Side-chain swaps in a minibinder against ribosomal protein uS9

A loop histidine, able both to pack with its ring and to form hydrogen bonds, stood beside a strip of hydrophobic strand residues flanked by charged ones. This site belonged to the target, uS9, a protein of the bacterial small ribosomal subunit. All structures here were computed, and every effect on binding came from a computational score, not an experiment.

Target sequence: MQETKEKFIQKTGRRKTAIARVRLLKPGKGHIIVNEQPVDHYFSDIYRAENHILKPLILVGLDKKFDLSIKVEGGGKNAQIDAIKLAIARTIISYDEKYKTTLKKEGFLTRDSRMKERKKYGLKRARKAPQFRKR

Starting binder, 93 residues: EEYDLSPDSIAKMMLANYVPPEALESPEARRLKKELVEAAERGDEEEVKRIARELFKIAKGPDYEPSEETLAGIASKGPFILRVRALDEAERQ

Predicted starting complex, target first:
Amino acid sequence: MQETKEKFIQKTGRRKTAIARVRLLKPGKGHIIVNEQPVDHYFSDIYRAENHILKPLILVGLDKKFDLSIKVEGGGKNAQIDAIKLAIARTIISYDEKYKTTLKKEGFLTRDSRMKERKKYGLKRARKAPQFRKR
Amino acid sequence: EEYDLSPDSIAKMMLANYVPPEALESPEARRLKKELVEAAERGDEEEVKRIARELFKIAKGPDYEPSEETLAGIASKGPFILRVRALDEAERQ
């Protein structure tokens, strides 16, 4: 019998109408389950979905140190992946705050995908329209 | 409440991405899947790997040998799946 309280970190992330709840489990080997299914099964229509989900962990070198239990609902599958990535980033910060600056610089702590597109391409306009404010 | 701890459900998750479940429907494969889960519940990693080898031979042929990395991956999935299922059940209380 596991003798202790389960040590895990749980955070949520949102993107549009998608809501993701992520448990970060330690110790781990990089295993992932989404809605009681393998990643490739749940996200079968999205190319390289597991890679996208793991980006925040890969960035900070923790992708093989933890296991992930993910519950996601609402929105489309791409929005769900974005929600999951935000939730994972928040679990990493809760695990050790030293990673916050790195995750923030790479755009993993924002719901606004414009920040990620700007960093990726170095473009001053990641969107077609120069809309500056979302309120 | 649903209890998703049936031996077949757990074995299916442990073997996901390695073996299609339809390849493991024979009575021998079902017995081995139950034994696989029982070994995982005991934390007997060596036994999990041994049984996984037998399941690969059923699914892919008697000459098939999975890599040690594959076997280690399967052995580590058992505790992970069981842990997740226990946490999910605790939330339903």

The starting binder met the target mainly through its fourth helix, from S76 to E91, while M13 and A16 of helix 1 lay against target P38. Each trial made two swaps in the incumbent, the best binder up to that point.

Trial 1. The swaps were R to M at position 83 and L to F at position 87, both in helix 4. R83 had formed a salt bridge with target E6, lain against L25 and hydrogen-bonded to the backbone of K7 and K26; L87 had touched target E6, F8 and R23. The variant scored far below the start. No reliable complex emerged, but methionine could not have reproduced the arginine's polar bonds, a plausible part of the cost.

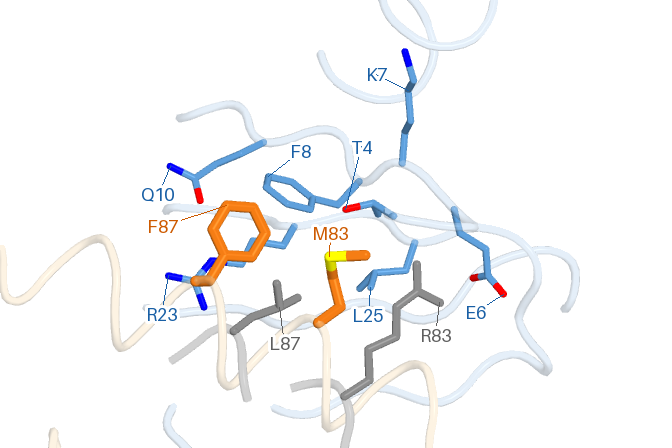
R to M at position 83 and L to F at position 87, with old side chains in gray, new ones in orange and target residues, including E6, F8, R23 and L25, in blue. The close-ups each come from a single predicted structure, whose polar contacts are dashed; the discussion ignores those that don't recur across predictions.

Trial 2. K to M at position 77 was paired with L to E at position 87. K77 had rested on target H31, and L87 on target E6, F8 and R23. Predicted affinity was much lower, and the binder could not be placed with confidence. Glutamate may have suited neither the ring of target F8 nor the negative charge of E6.

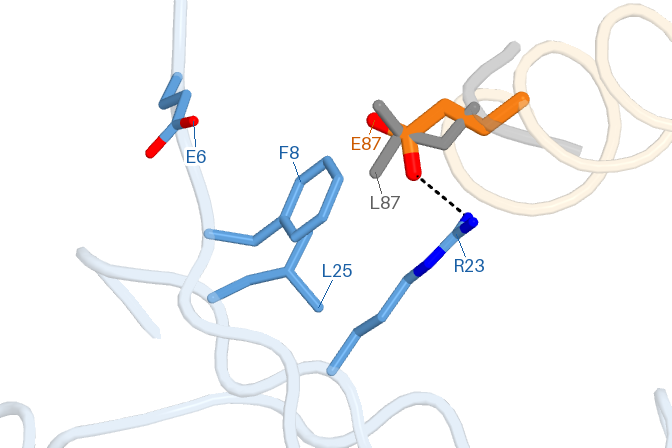
L to E at position 87, with target E6, F8, R23 and L25.

Trial 3. G to D at position 73, where helix 4 had grazed target H31, accompanied the same L to E at position 87, beside target F8. The calculation strongly disfavored the pair. The binding geometry was again uncertain. Two losses sharing E87 cast suspicion on it, although it was never tested alone.

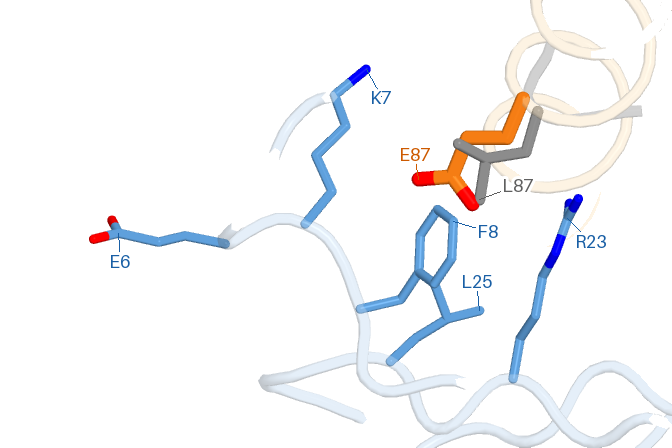
L to E at position 87, among target E6, K7, F8, R23 and L25.

Trial 4. This trial combined F to L at position 80 with L to H at position 87. F80, in helix 4, had nestled among target L25, H31, I32, I33, D67 and L68, while L87 had leaned on target E6, F8 and R23. A large predicted loss followed, with no dependable pose. Leucine may have underfilled the ring's place, and histidine may have been too polar for position 87.

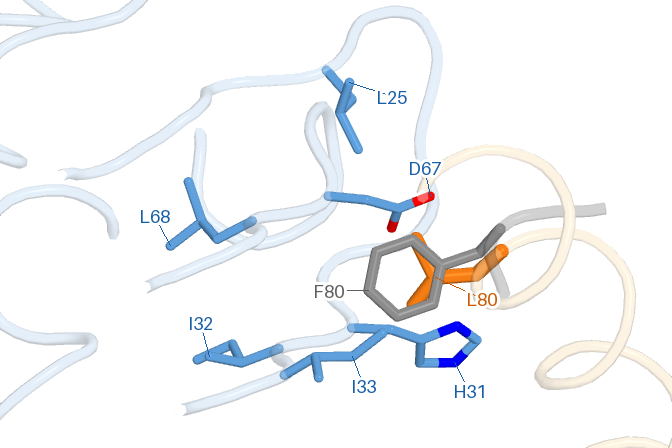
F to L at position 80, with target L25, H31, I32, I33, D67 and L68.

Trial 5. Two loop residues changed, L to F at position 5 and P to S at position 20. Neither had held a steady contact with the target. The variant scored above the start and became the incumbent, carrying both swaps forward. F5 now lay against target I33 and E36, whereas S20 still made no lasting contact. The larger ring probably extended the packing around target I33.

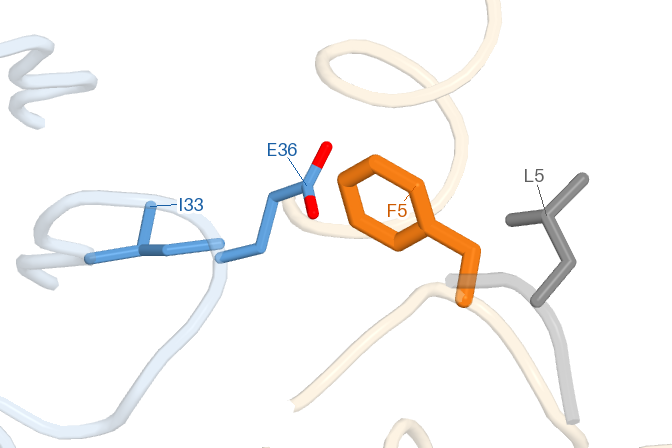
L to F at position 5 near target I33 and E36, with the old binder laid onto the new pose.

Trial 6. E to Q at position 1 came with F to R at position 80. E1 had lacked a regular partner, while F80 had occupied the patch around target L25 and I33. The result was expected to be a much weaker binder. It gave no trustworthy pose, but burying a charge among largely nonpolar side chains was a likely penalty.

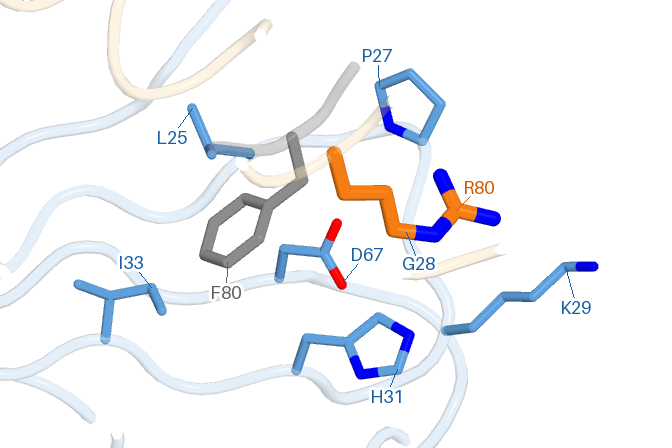
F to R at position 80, with target L25, K29, H31, I33 and D67.

Trial 7. The swaps were N to E at position 17 and D to Y at position 88. Loop residue N17 had brushed target D40 and E50; D88, in helix 4, had formed salt bridges with target R23 and K71, close to the like charge of E36. Predicted affinity fell far below the incumbent's. The complex was unresolved, though both swaps could have hurt, one adding a negative charge near target acids and the other removing one from target bases.

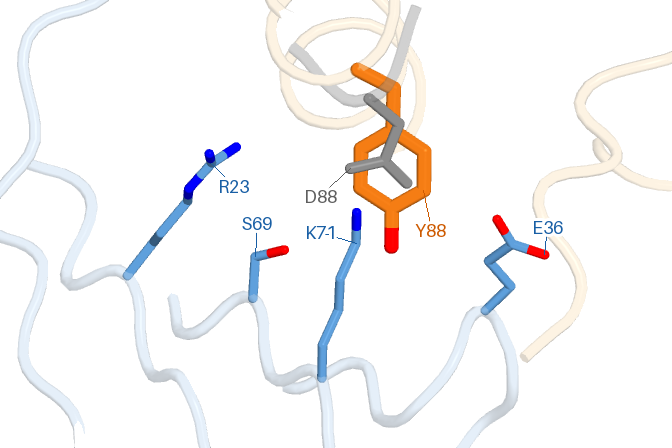
D to Y at position 88, with target R23, E36, S69 and K71.

Trial 8. G to N at position 73 was combined with D to Y at position 88. G73 had skimmed target H31, and D88 had bridged target R23 and K71. This pair scored far below the incumbent. N73 also only skimmed H31, Y88 lay against K71, and binder L87 lost its contact with R23. Aromatic packing apparently could not replace the salt bridges, even with the repulsion from target E36 removed.

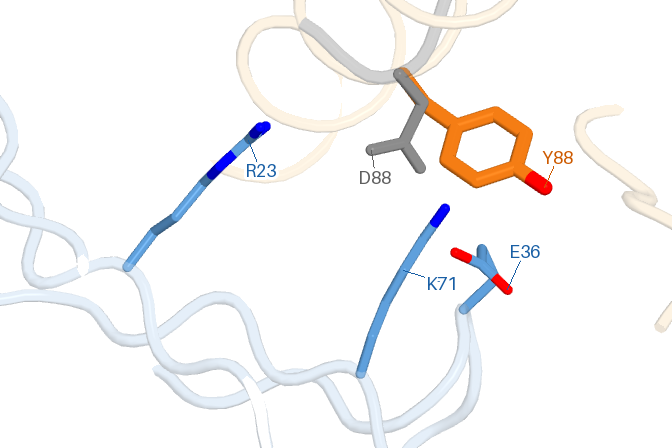
D to Y at position 88, beside target R23, E36 and K71.

Trial 9. E to Y at position 1 went with V to Y at position 84. E1 had made no steady contact, and V84, in helix 4, had sat against target I33 and S69. The predicted loss was large, and no confident placement was found. Tyrosine was probably too bulky for a spot where the helix ran close to the target's strands.

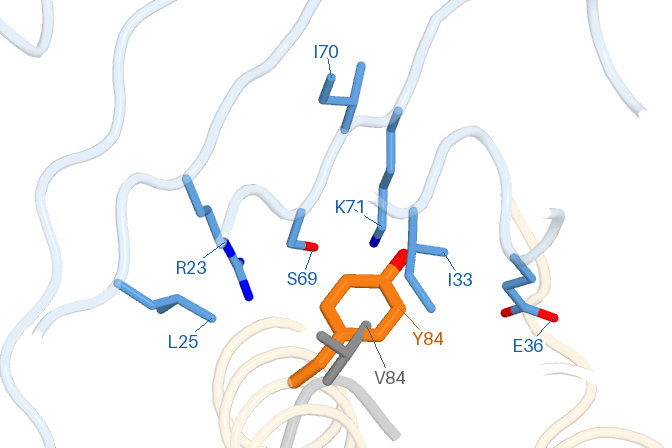
V to Y at position 84, with target R23, L25, I33, S69 and K71.

Trial 10. Helix 4 received G to Y at position 73 and I to L at position 81. G73 had scarcely reached target H31, and I81 had no consistent partner. The calculation favored the variant, and both swaps entered the incumbent. Y73 packed against H31 and hydrogen-bonded to it, while L81 just grazed target I33. Tyrosine seemed the likelier contributor, offering the histidine both a ring and a polar group.

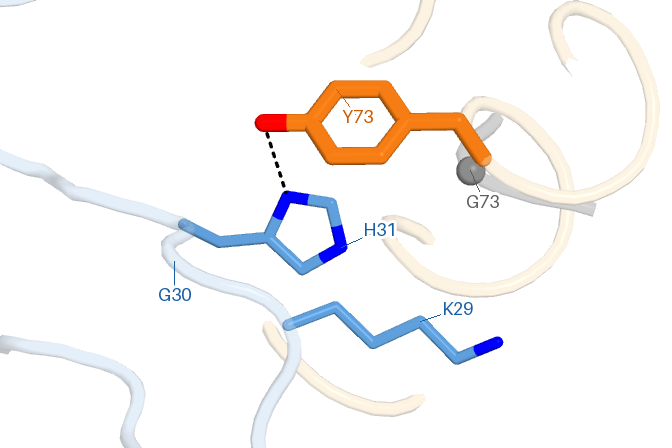
G to Y at position 73, with target K29, G30 and H31.

Trial 11. L to V at position 87 was joined by E to L at position 91. In the incumbent, L87 had touched target F8 and R23, and E91 had formed salt bridges with target R21 and R23. The variant was expected to bind far more weakly. Both new side chains met only target F8, and the pose shifted. Binder Y3 gained contacts with target I33, N35 and the I70 backbone, but binder F5 left target I33 and E36, and binder M13 left target P38. Releasing the arginines may have unmoored this end of helix 4.

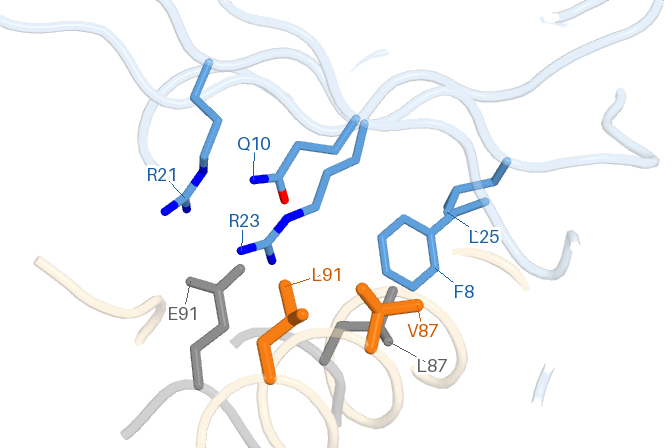
L to V at position 87 and E to L at position 91, with target F8, R21 and R23.

Trial 12. The swaps were T to V at position 70, a helix 4 site without steady target contact, and V to E at position 84, which had rested on target I33 and S69. Predicted affinity was far lower. E84 kept that packing, hydrogen-bonded to S69 and formed a salt bridge with target R23, and binder R92 paired with target E36. However, binder M13, S76 and R83 lost contacts with target I33, K29 and the K7 backbone, respectively. Those losses and the cost of partly burying a charge may have outweighed the new bonds.

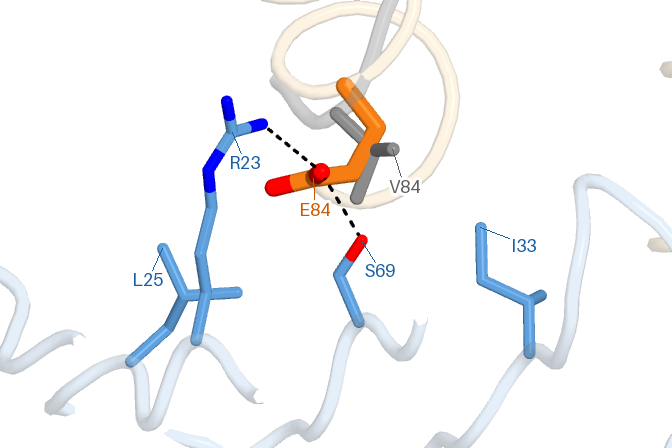
V to E at position 84, with target R23, L25, I33 and S69.

Trial 13. F to V at position 5 was tried with E to H at position 91. F5 had covered target I33 and E36, and E91 had paired with target R21 and R23. The combination was heavily disfavored by the calculation. V5 held no lasting contact and H91 only brushed R23, although binder R83 gained a hydrogen bond to the backbone of target P27. The missing ring, the missing charge or both could have been responsible.

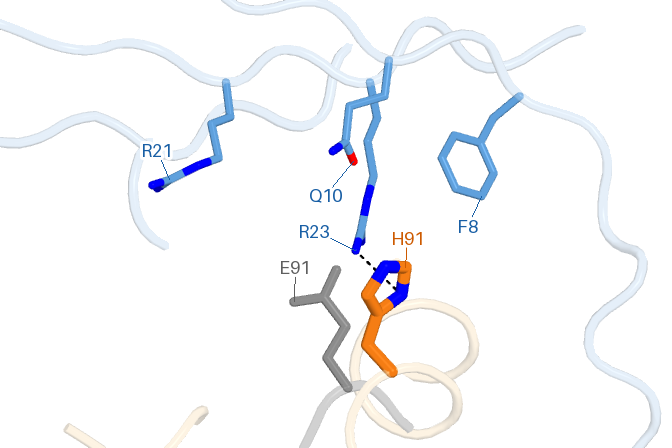
E to H at position 91, with target F8, Q10, R21 and R23.

Trial 14. F to Y at position 80 accompanied E to N at position 91. F80 had filled the patch around target L25 and I33, and E91 had engaged target R21 and R23. The variant scored far below the incumbent and yielded no reliable geometry. Neutral asparagine could not have kept the salt bridges, and the added hydroxyl may have fitted the patch poorly.

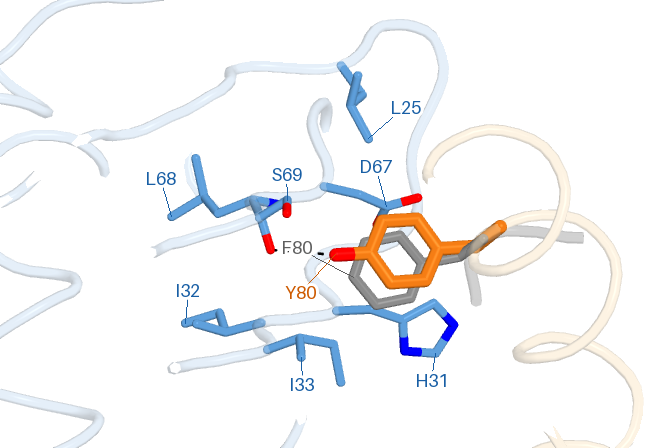
F to Y at position 80, with target L25, H31, I33, L68 and S69.

Trial 15. Two rings changed, F to H at position 5 and F to Y at position 80. F5 had touched target I33 and E36, and F80 target L25, H31, I32, I33, D67 and L68. The outcome was a large predicted loss. H5 traded its packing for a hydrogen bond to E36. Y80 hydrogen-bonded to the backbone of I32, I33 and L68, but no longer packed against L68. The new bonds perhaps failed to repay the lost packing and the cost of stripping water from polar groups.

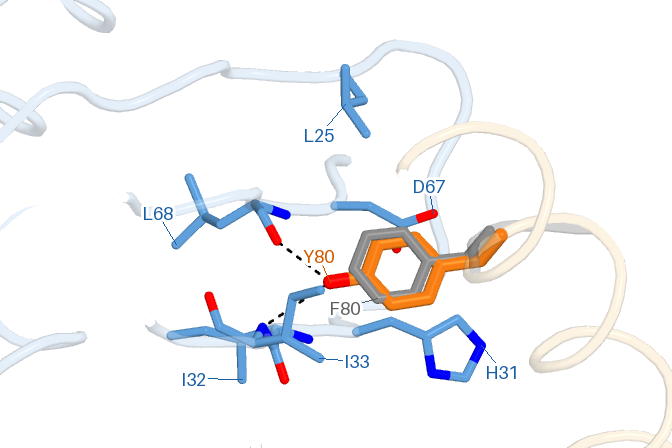
F to Y at position 80, among target L25, H31, I32, I33, D67 and L68.

Trial 16. The N-terminal loop received E to Q at position 1 and D to G at position 4. E1 had no stable contact, and D4 had lightly touched target E36. Predicted affinity was higher, and both swaps were kept. G4 made a backbone-to-backbone hydrogen bond with E36, and Q1 grazed target H41. Replacing an acid with flexible glycine plausibly let the loop approach the target's glutamate.

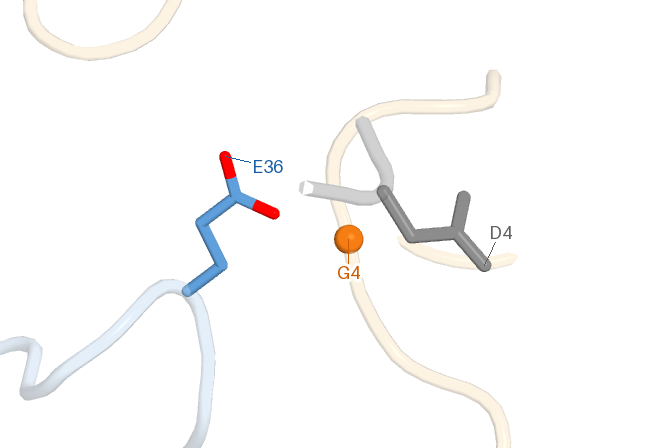
D to G at position 4, with target E36.

Trial 17. E to V at position 65, in a loop, was paired with I to V at position 74, in helix 4. Neither old residue had steadily touched the target. The result was a predicted gain, and the variant became the incumbent. Neither valine engaged the target, so the contacts did not explain the improvement.

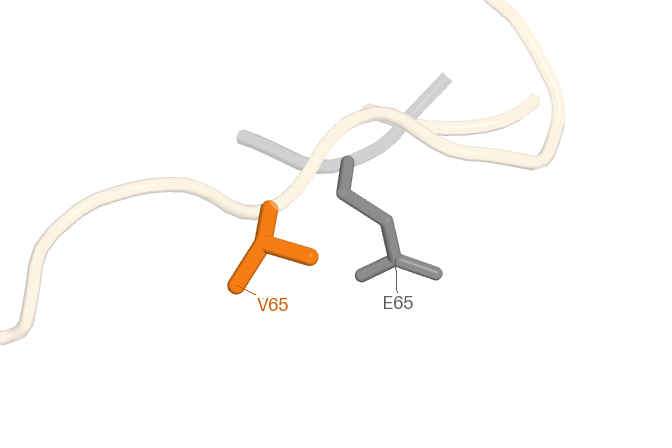
E to V at position 65, with no target residue close enough to be drawn.

The design from trial 17 was the best overall and scored far above the start. It carried F5 and S20, Y73 and L81, Q1 and G4, and V65 and V74. In its confidently modelled interface, binder Q1 made a backbone hydrogen bond to target H41, binder Y3 lay against target Q37, P38 and H41, and binder R92 formed a salt bridge with target E36.

Final sequence: QEYGFSPDSIAKMMLANYVSPEALESPEARRLKKELVEAAERGDEEEVKRIARELFKIAKGPDYVPSEETLAYVASKGPFLLRVRALDEAERQ

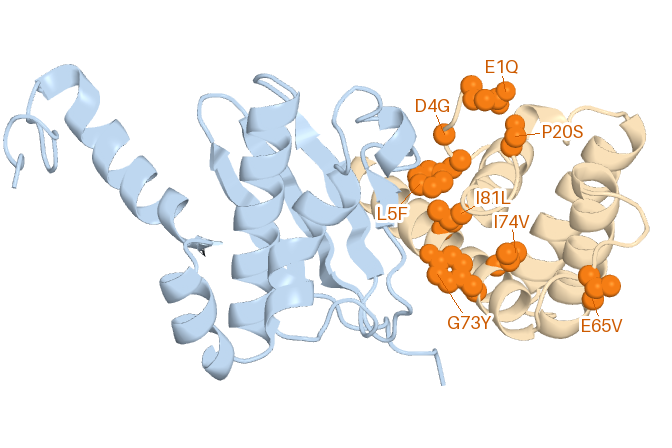
The whole final complex, with the target in pale blue, the binder in pale orange and the side chains that differ from the start as orange spheres.

Because swaps came in pairs, preferences at single positions remained inferences. The predictions favored a helix with a closely fitted nonpolar face: phenylalanine at 80 among target L25, H31 and I33, a small hydrophobic residue at 84 against target I33 and S69, and leucine at 87 on target F8 and R23. Around that face they favored complementary charges, with arginine at 83 for target E6 and the nearby backbone, and acids at 88 and 91 for target R21, R23 and K71. At the edges they favored tyrosine at 73 against target H31, phenylalanine at 5 joining binder M13 on target I33, and glycine at 4 beside target E36.

The calculation disfavored designs that put charged or polar groups on the nonpolar face, changed the size of its side chains, or gave up the salt bridges around it. Extra hydrogen bonds at positions 80 and 84 did not rescue such designs. The predicted gains all came from positions that had made little or no contact, with the central residues left intact.